Engineer: The target is a bacterial cupin domain-containing protein: MTSAYMQYPTGLDFCPLLEGLERDHCQCPHWGYVIEGSIRVNYEDGTEEVVGAGEIYYWPSGHTVFVEEAVKMVEFSPHDQMSQVLAHVVGKL

The starting nanobody, numbered sequentially along its chain, is: QVQLVESGGGSVQAGGSLRLSCAASGVTDSGYRLGWFRQAPGKQREFVAAIFTYNDNTYYADSVKGRFTITRDNAKNTMYLQMDSLKPEDTAVYYCNAQAIFTFYEDGDYWGQGTQVTVSS

Computed backbone of the complex, before any changes:
């Protein structure tokens, strides 16, 4: 398990950063807590959820995210899966 | 280090145009959201526009949509805000901002010193 404190700016769209992963989505499950801001999660089946300040979340495999309002958040993920996703995302930058 | 220097502020009549520039030294990769914020006297700083370096997607506050255009010139490491159809309520100090999209150990939020825009009726 890896834990992370993250800050993402308003408007960050992970869809283009996840292209090339399996089905162009993040397959790494995430557990976390949003300290402030708002983040929208979209799933492969077309459903979505919005997680706001003070909310705990679980995002199963097969998701993308969009930052609706600049977030501060703490997230826990399986170490190896998260390392692979992060390496992929950083490589797109 | 990321350093941001704004220019192009000034005074114009309502309906006029201005173009702000932000020289963004140290923004060397696709890992930033570049943006413009503004602060009018007695008000909190508010978002105006942003552009992401990894895909050039843009975002605008509702109050400026259709009037302002954010762009950047990668070769010059410079971001621009074209402000058209200016209104007196656009009067503010405009700040250039760079925010790293990943921060692991340090604050990745950088600000310029600001440039004044004054719009007369």
């Amino acid at each position: 398990m890896t834990s992370a404190y993250m800050q993402y700016p308003t408007g960050l769209d992970f869809c283009p950063l996840l292209e090339g992963l399996e089905r162009d989505h993040c397959q790494c499950p995430h557990w976390g807590y949003v300290i402030e801001g708002s983040i929208r999660v979209n799933y492969e089946d077309g459903t979505e959820e919005v997680v706001g300040a003070g909310e705990i979340y679980y995002w199963p495999s097969g998701h993308t995210v969009f930052v609706e309002e600049a977030v501060k958040m703490v997230e826990f993920s399986p170490h190896d899966q998260m390392s692979q996703v992060l390496a992929h995302v950083v490589g797109k930058l | 280090q990321v350093q941001l220097v704004e220019s192009g502020g000034g005074s114009v009549q309502a309906g006029g145009s201005l173009r702000l520039s932000c020289a963004a030294s140290g923004v060397t990769d696709s890992g930033y959201r570049l943006g413009w914020f503004r602060q009018a006297p007695g008000k909190q700083r508010e978002f105006v526009a942003a552009i992401f370096t990894y895909n050039d997607n843009t975002y605008y506050a509702d109050s400026v949509k259709g009037r302002f255009t954010i762009t950047r010139d990668n070769a010059k490491n410079t971001m621009y805000l074209q402000m058209d159809s200016l209104k007196p309520e656009d009067t503010a100090v405009y700040y250039c901002n760079a925010q790293a999209i990943f921060t692991f150990y340090e604050d990745g939020d950088y600000w310029g010193q600001g440039t004044q825009v004054t719009v007369s009726s």

Analyst: Every structure and outcome here is a computed prediction, untested by experiment.

Engineer: The first trial puts phenylalanine in place of the binder's Tyr54, in CDR2. The tyrosine rests against the target's Leu12, Pro16 and Leu17 and hydrogen-bonds to the backbone of Asp13. What happens?

Analyst: It scores far above the starting design and becomes the parent for later edits. Phe54 touches the target's Pro16, Leu17 and Leu93, so dropping the hydroxyl probably lets the ring settle among nonpolar side chains. Elsewhere, the binder's Ser30 and Arg33 gain hydrogen bonds and framework Phe47 meets the target's Thr10, while Tyr59 loses a hydrogen bond and Ile101 loses some packing.

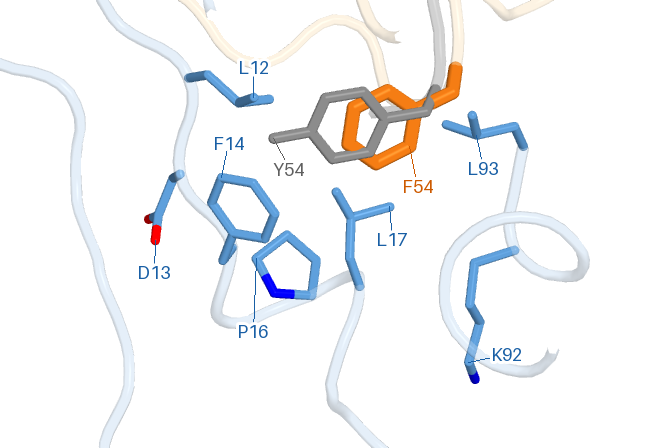
Phenylalanine in place of Tyr54, with the old side chain gray, the new one orange, and target residues including Pro16, Leu17 and Leu93 blue. These views use one predicted model apiece and draw its polar contacts as dashes; a bond that most other predictions lack is treated as absent in the text.

Engineer: What about tryptophan in place of Phe54, which sits against the target's Pro16, Leu17 and Leu93?

Analyst: That scores below the parent. Trp54 keeps both leucines and reaches Leu12, but loses Pro16. Although CDR3 picks up contacts, the larger ring seems to fit this patch less well, so Phe54 stays.

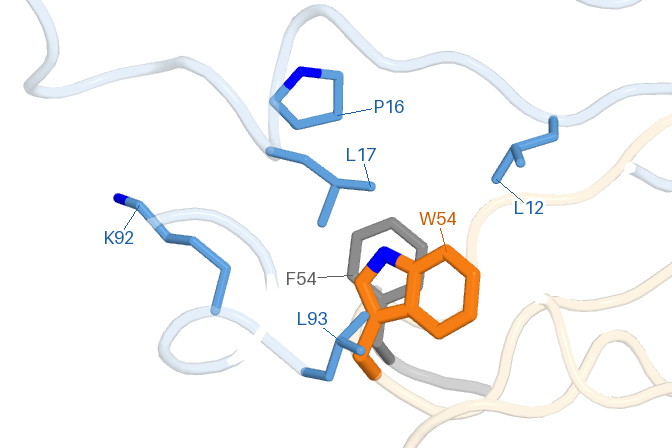
Tryptophan in place of Phe54, near the target's Leu12, Pro16, Leu17 and Leu93.

Engineer: Next come leucine in place of Arg33, in CDR1, and valine in place of Phe102, in CDR3. The arginine touches the target's Pro9 and hydrogen-bonds to the Thr10 backbone, while the phenylalanine contacts Tyr8, Val89 and Leu93.

Analyst: The pair falls far below the parent, and no reliable binding arrangement is predicted. Leucine cannot make arginine's hydrogen bond, and valine has less reach than a ring, but either edit could be responsible.

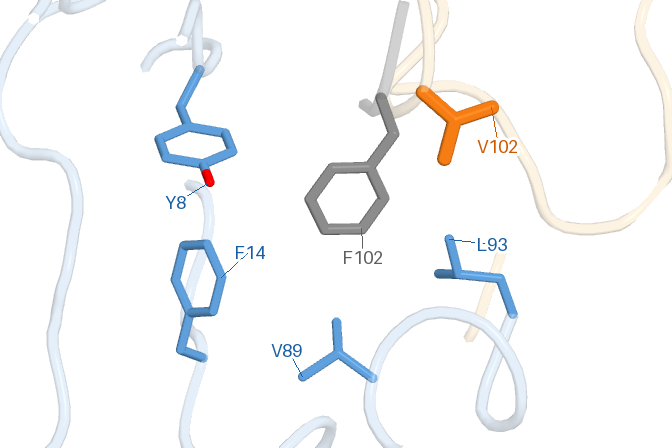
Valine in place of Phe102, overlaid on the parent's pose beside the target's Tyr8, Phe14, Val89 and Leu93.

Engineer: And phenylalanine in place of Arg33 on its own, at that spot by the target's Pro9 and Thr10?

Analyst: It also scores far below the parent, with the nanobody's placement left uncertain. A broad, rigid ring may be hard to accommodate against this target loop, where arginine can bend.

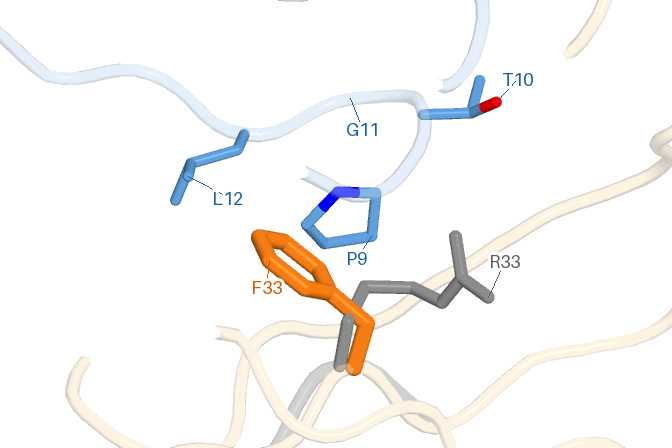
Phenylalanine in place of Arg33, overlaid on the parent's pose by target residues Pro9 to Leu12.

Engineer: Tyr105, in CDR3, has no consistent contact with the target. How does serine in place of Tyr105 fare?

Analyst: It scores about level with the parent and is not kept. Ser105 hydrogen-bonds to the target's Gln7 through its own backbone, with no evident benefit. The tyrosine ring appears to contribute little.

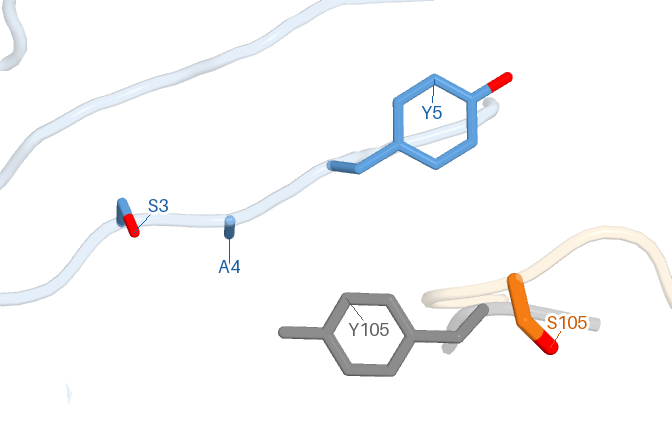
Serine in place of Tyr105, with the target's Ser3, Ala4 and Tyr5.

Engineer: Now take threonine in place of Ser30, in CDR1, with proline in place of Ile101, in CDR3. The serine touches the target's Leu93 and hydrogen-bonds to its backbone, and the isoleucine lies against Leu12.

Analyst: This variant lands far below the parent, without a trustworthy docked structure. Proline restricts the backbone and could distort CDR3, while threonine's extra methyl could crowd Leu93. The trial cannot separate those possibilities.

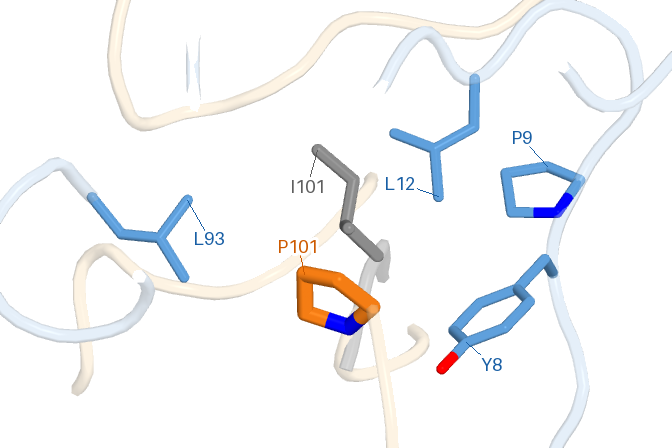
Proline in place of Ile101, near the target's Tyr8, Pro9, Leu12 and Leu93.

Engineer: What of glutamine in place of Arg33, together with proline in place of Tyr59? Arg33 still meets the target's Pro9 and Thr10, and Tyr59, in CDR2, covers Thr10, Gly11 and Phe66.

Analyst: The result is far below the parent, and the complex is too uncertain to read contacts from. Proline removes both an aromatic surface and a backbone hydrogen-bond donor, which could be costly, though glutamine may share the blame.

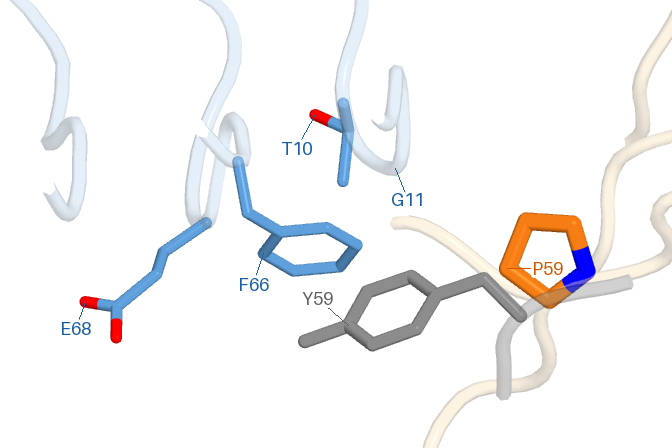
Proline in place of Tyr59, beside the target's Thr10, Gly11, Phe66 and Glu68.

Engineer: Suppose we have tryptophan in place of Tyr59 and tryptophan in place of Phe104. The tyrosine has those same contacts, while Phe104, in CDR3, only grazes the target's Leu86.

Analyst: Together they score below the parent. Trp104 makes fuller contact with Leu86, and Trp59 keeps Gly11 and Phe66 but loses Thr10. That loss may matter, although neither edit is tested alone.

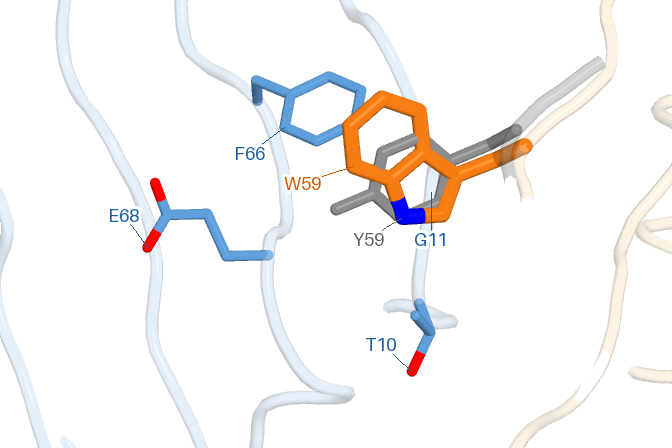
Tryptophan in place of Tyr59, with the target's Thr10, Gly11, Phe66 and Glu68.

Engineer: How about just threonine in place of Tyr59, the ring over the target's Thr10, Gly11 and Phe66?

Analyst: That drops far below the parent, and the prediction settles on no convincing complex. Threonine offers a hydroxyl but is probably too short to span those residues. Glycine has no side chain, so a flat ring can lie close over Gly11, which may be why tyrosine suits the site.

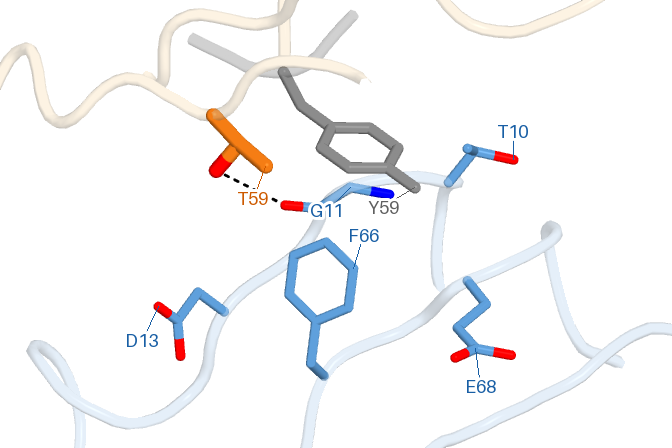
Threonine in place of Tyr59, near the target's Thr10, Gly11, Asp13 and Phe66.

Engineer: The next trial has two CDR3 edits, glutamate in place of Gln99 and aspartate in place of Glu106. Gln99 touches the target's Pro9, and Glu106 has no stable partner on the target.

Analyst: It scores above the parent, and both edits carry forward. Glu99 still touches Pro9, and Asp106 still has no lasting target contact. One edit adds negative charge and the other shortens a side chain, but the contacts do not explain the gain.

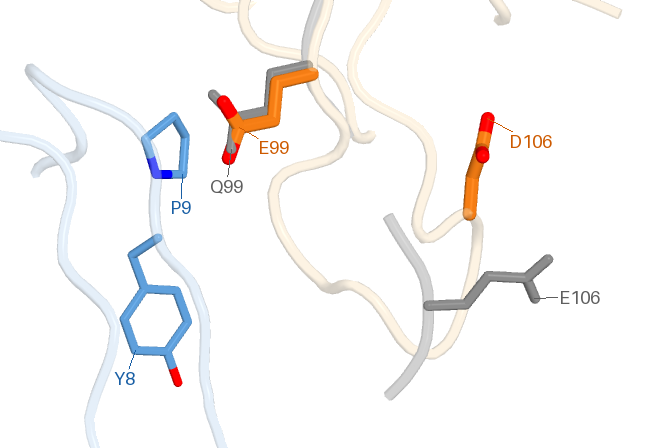
Glutamate in place of Gln99 and aspartate in place of Glu106, with the target's Tyr8 and Pro9.

Engineer: On that parent, consider valine in place of Phe52, in CDR2, and valine in place of Thr103, in CDR3. Phe52 lies on the target's Gly11 and Leu12, and Thr103 on Gln7.

Analyst: They score far below the parent, with no dependable placement on the target. Losing the ring may leave a gap over Gly11 and Leu12, but removing a hydroxyl beside polar Gln7 could also hurt.

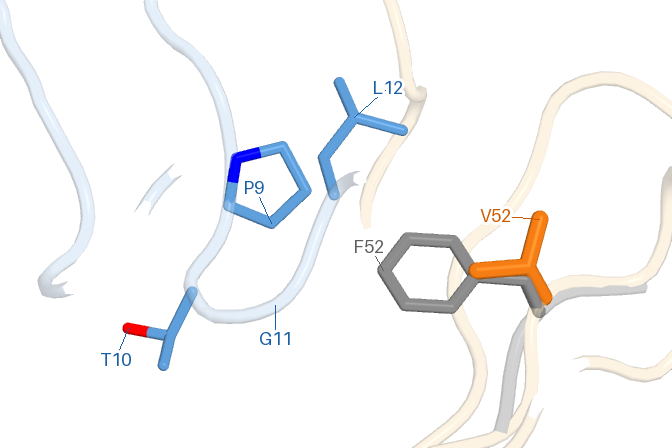
Valine in place of Phe52, beside target residues Pro9 to Leu12.

Engineer: Gly31, in CDR1, just brushes the target's Leu93. What does asparagine in place of Gly31 do?

Analyst: The design scores much the same as the parent, so glycine remains. Asn31 likewise only skims Leu93, and the binder's Phe102 adds a contact with the target's Leu17. There seems to be room for a side chain here, but little for this one to grip.

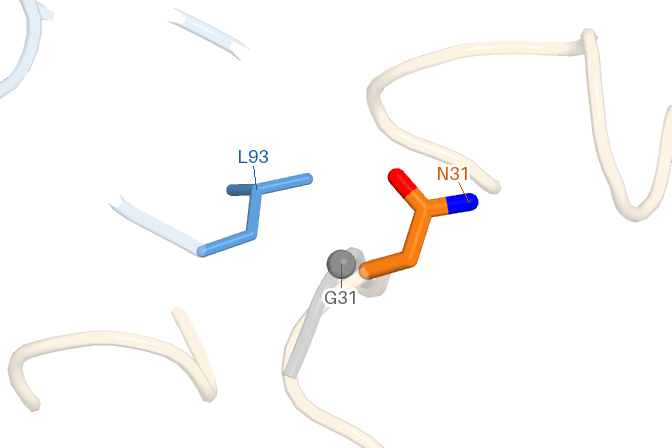
Asparagine in place of Gly31, near the target's Leu93.

Engineer: Then there is serine in place of Thr103, plus serine in place of Tyr105. The threonine leans on the target's Gln7, and the tyrosine has no regular contact.

Analyst: This combination comes in below the parent, despite new polar contacts. Both serines hydrogen-bond to Gln7, and the binder's Asp106 gains a hydrogen bond to the target's Tyr5 and a salt bridge with Lys72. Such bonds may not repay the cost of displacing water. Serine at 105 was neutral on an earlier parent, which casts suspicion on losing Thr103's methyl without proving it.

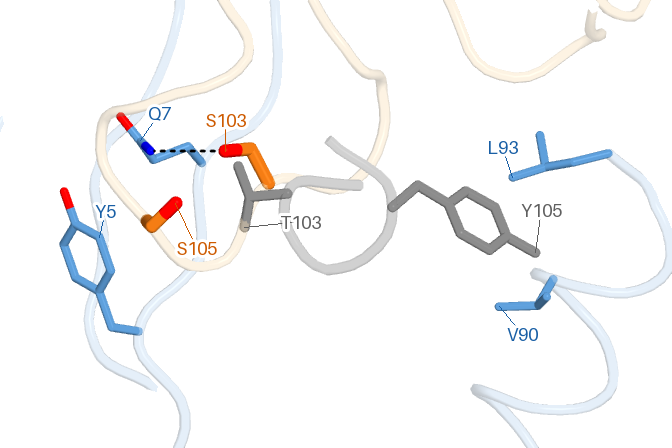
Serine in place of both Thr103 and Tyr105, with the target's Tyr5, Gln7, Val90 and Leu93.

Engineer: In CDR1, what about asparagine in place of Ser30 and serine in place of Arg33? Ser30 touches the target's Leu93, while Arg33 touches Pro9 and hydrogen-bonds to the Thr10 backbone.

Analyst: That pair scores above the parent and takes over from it. Asn30 keeps Leu93, Ser33 keeps Pro9, and the binder's Ile101 regains contact with Pro9. The hydrogen bond to Thr10 disappears, so it is dispensable in this combination. A small residue at 33 may give the target loop room, which would fit the results with leucine, phenylalanine and glutamine, but Asn30 could also account for the gain.

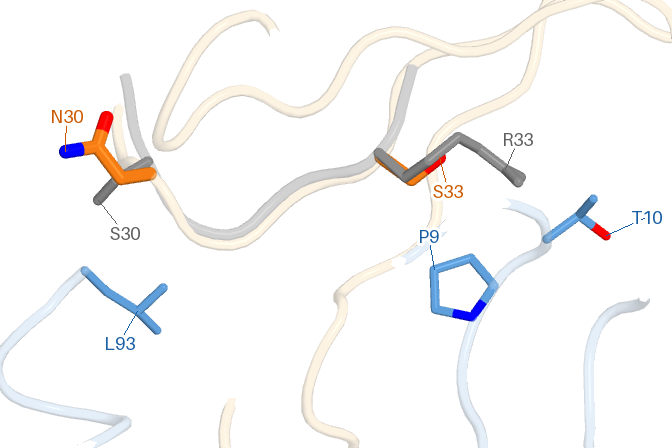
Serine in place of Arg33 and asparagine in place of Ser30, near the target's Pro9, Thr10 and Leu93.

Engineer: Next is valine in place of Ile101, along with serine in place of Tyr105. Ile101 now contacts the target's Pro9, Leu12 and Leu93, and Tyr105 still has no firm contact.

Analyst: It scores below the parent. Val101 touches the same residues, and the backbone of Ser105 bonds to the target's Gln7. The binder's Thr103 trades its packing on Gln7 for a backbone hydrogen bond, while Phe54 and Phe104 add contacts. Valine may fill the nonpolar space less completely, though it is never tried alone.

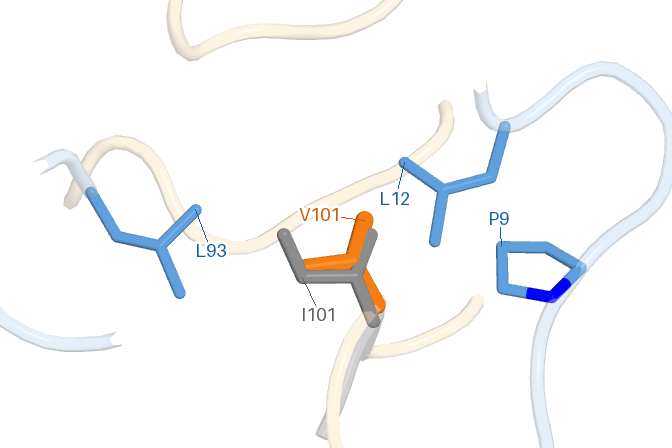
Valine in place of Ile101, among the target's Pro9, Leu12 and Leu93.

Engineer: And isoleucine in place of Phe102, whose ring meets the target's Tyr8, Phe14, Val89 and Leu93?

Analyst: It scores roughly even with the parent, which keeps its phenylalanine. Ile102 makes only glancing contact with the target's Val89, Val90 and Leu93. The contacts do not explain why so little changes, but an aromatic ring appears optional here.

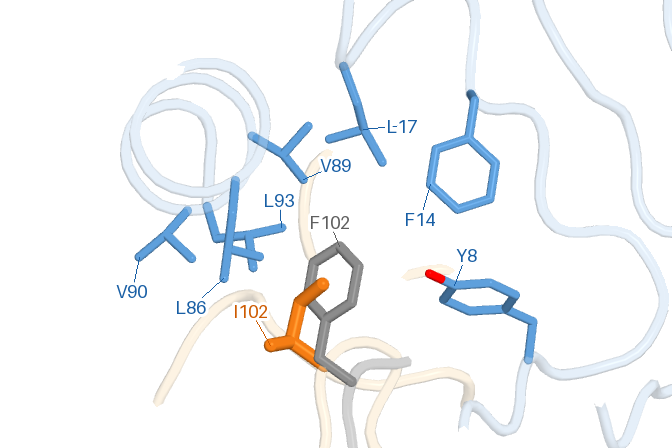
Isoleucine in place of Phe102, with the target's Tyr8, Phe14, Val89, Val90 and Leu93.

Engineer: Which design comes out best overall?

Analyst: The one carrying Asn30, Ser33, Phe54, Glu99 and Asp106. It scores far above the start and has a confidently predicted interface: QVQLVESGGGSVQAGGSLRLSCAASGVTDNGYSLGWFRQAPGKQREFVAAIFTFNDNTYYADSVKGRFTITRDNAKNTMYLQMDSLKPEDTAVYYCNAEAIFTFYDDGDYWGQGTQVTVSS

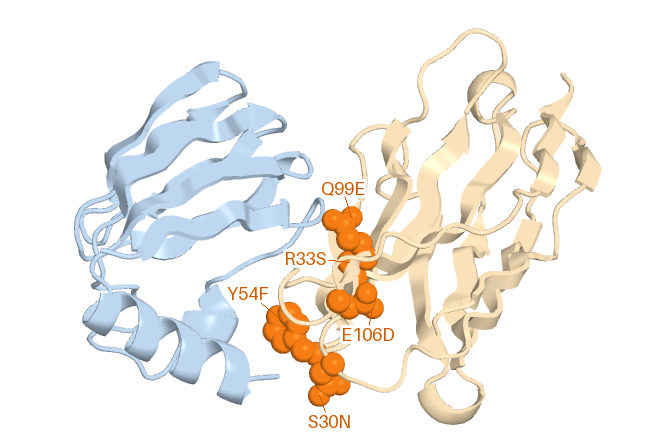
The final complex, with the target pale blue, the binder pale orange, and side chains that differ from the start as orange spheres.

Engineer: So what does this target want from a binder?

Analyst: The predictions favor well-fitted, mostly nonpolar cover over the target's loop from Pro9 to Phe14 and the nearby Pro16, Leu17 and Leu93. The clearest preferences, each backed by single edits, are phenylalanine at binder position 54 and tyrosine at 59, over the target's Thr10, Gly11 and Phe66.

Paired edits give weaker support for keeping the binder's Phe52, Ile101 and Thr103, for Ser33 with Asn30, and for Glu99 with Asp106. Position 102 accepts phenylalanine or isoleucine, Phe104 lies on the target's Leu86 and Val90, and positions 31 and 105 tolerate the edits tried.

The predictions argue against a hydroxyl or a larger ring at 54, phenylalanine at 33, a short side chain at 59 and, more tentatively, proline at 59 or 101. Extra hydrogen bonds to the target's Gln7 bring no predicted advantage in these trials.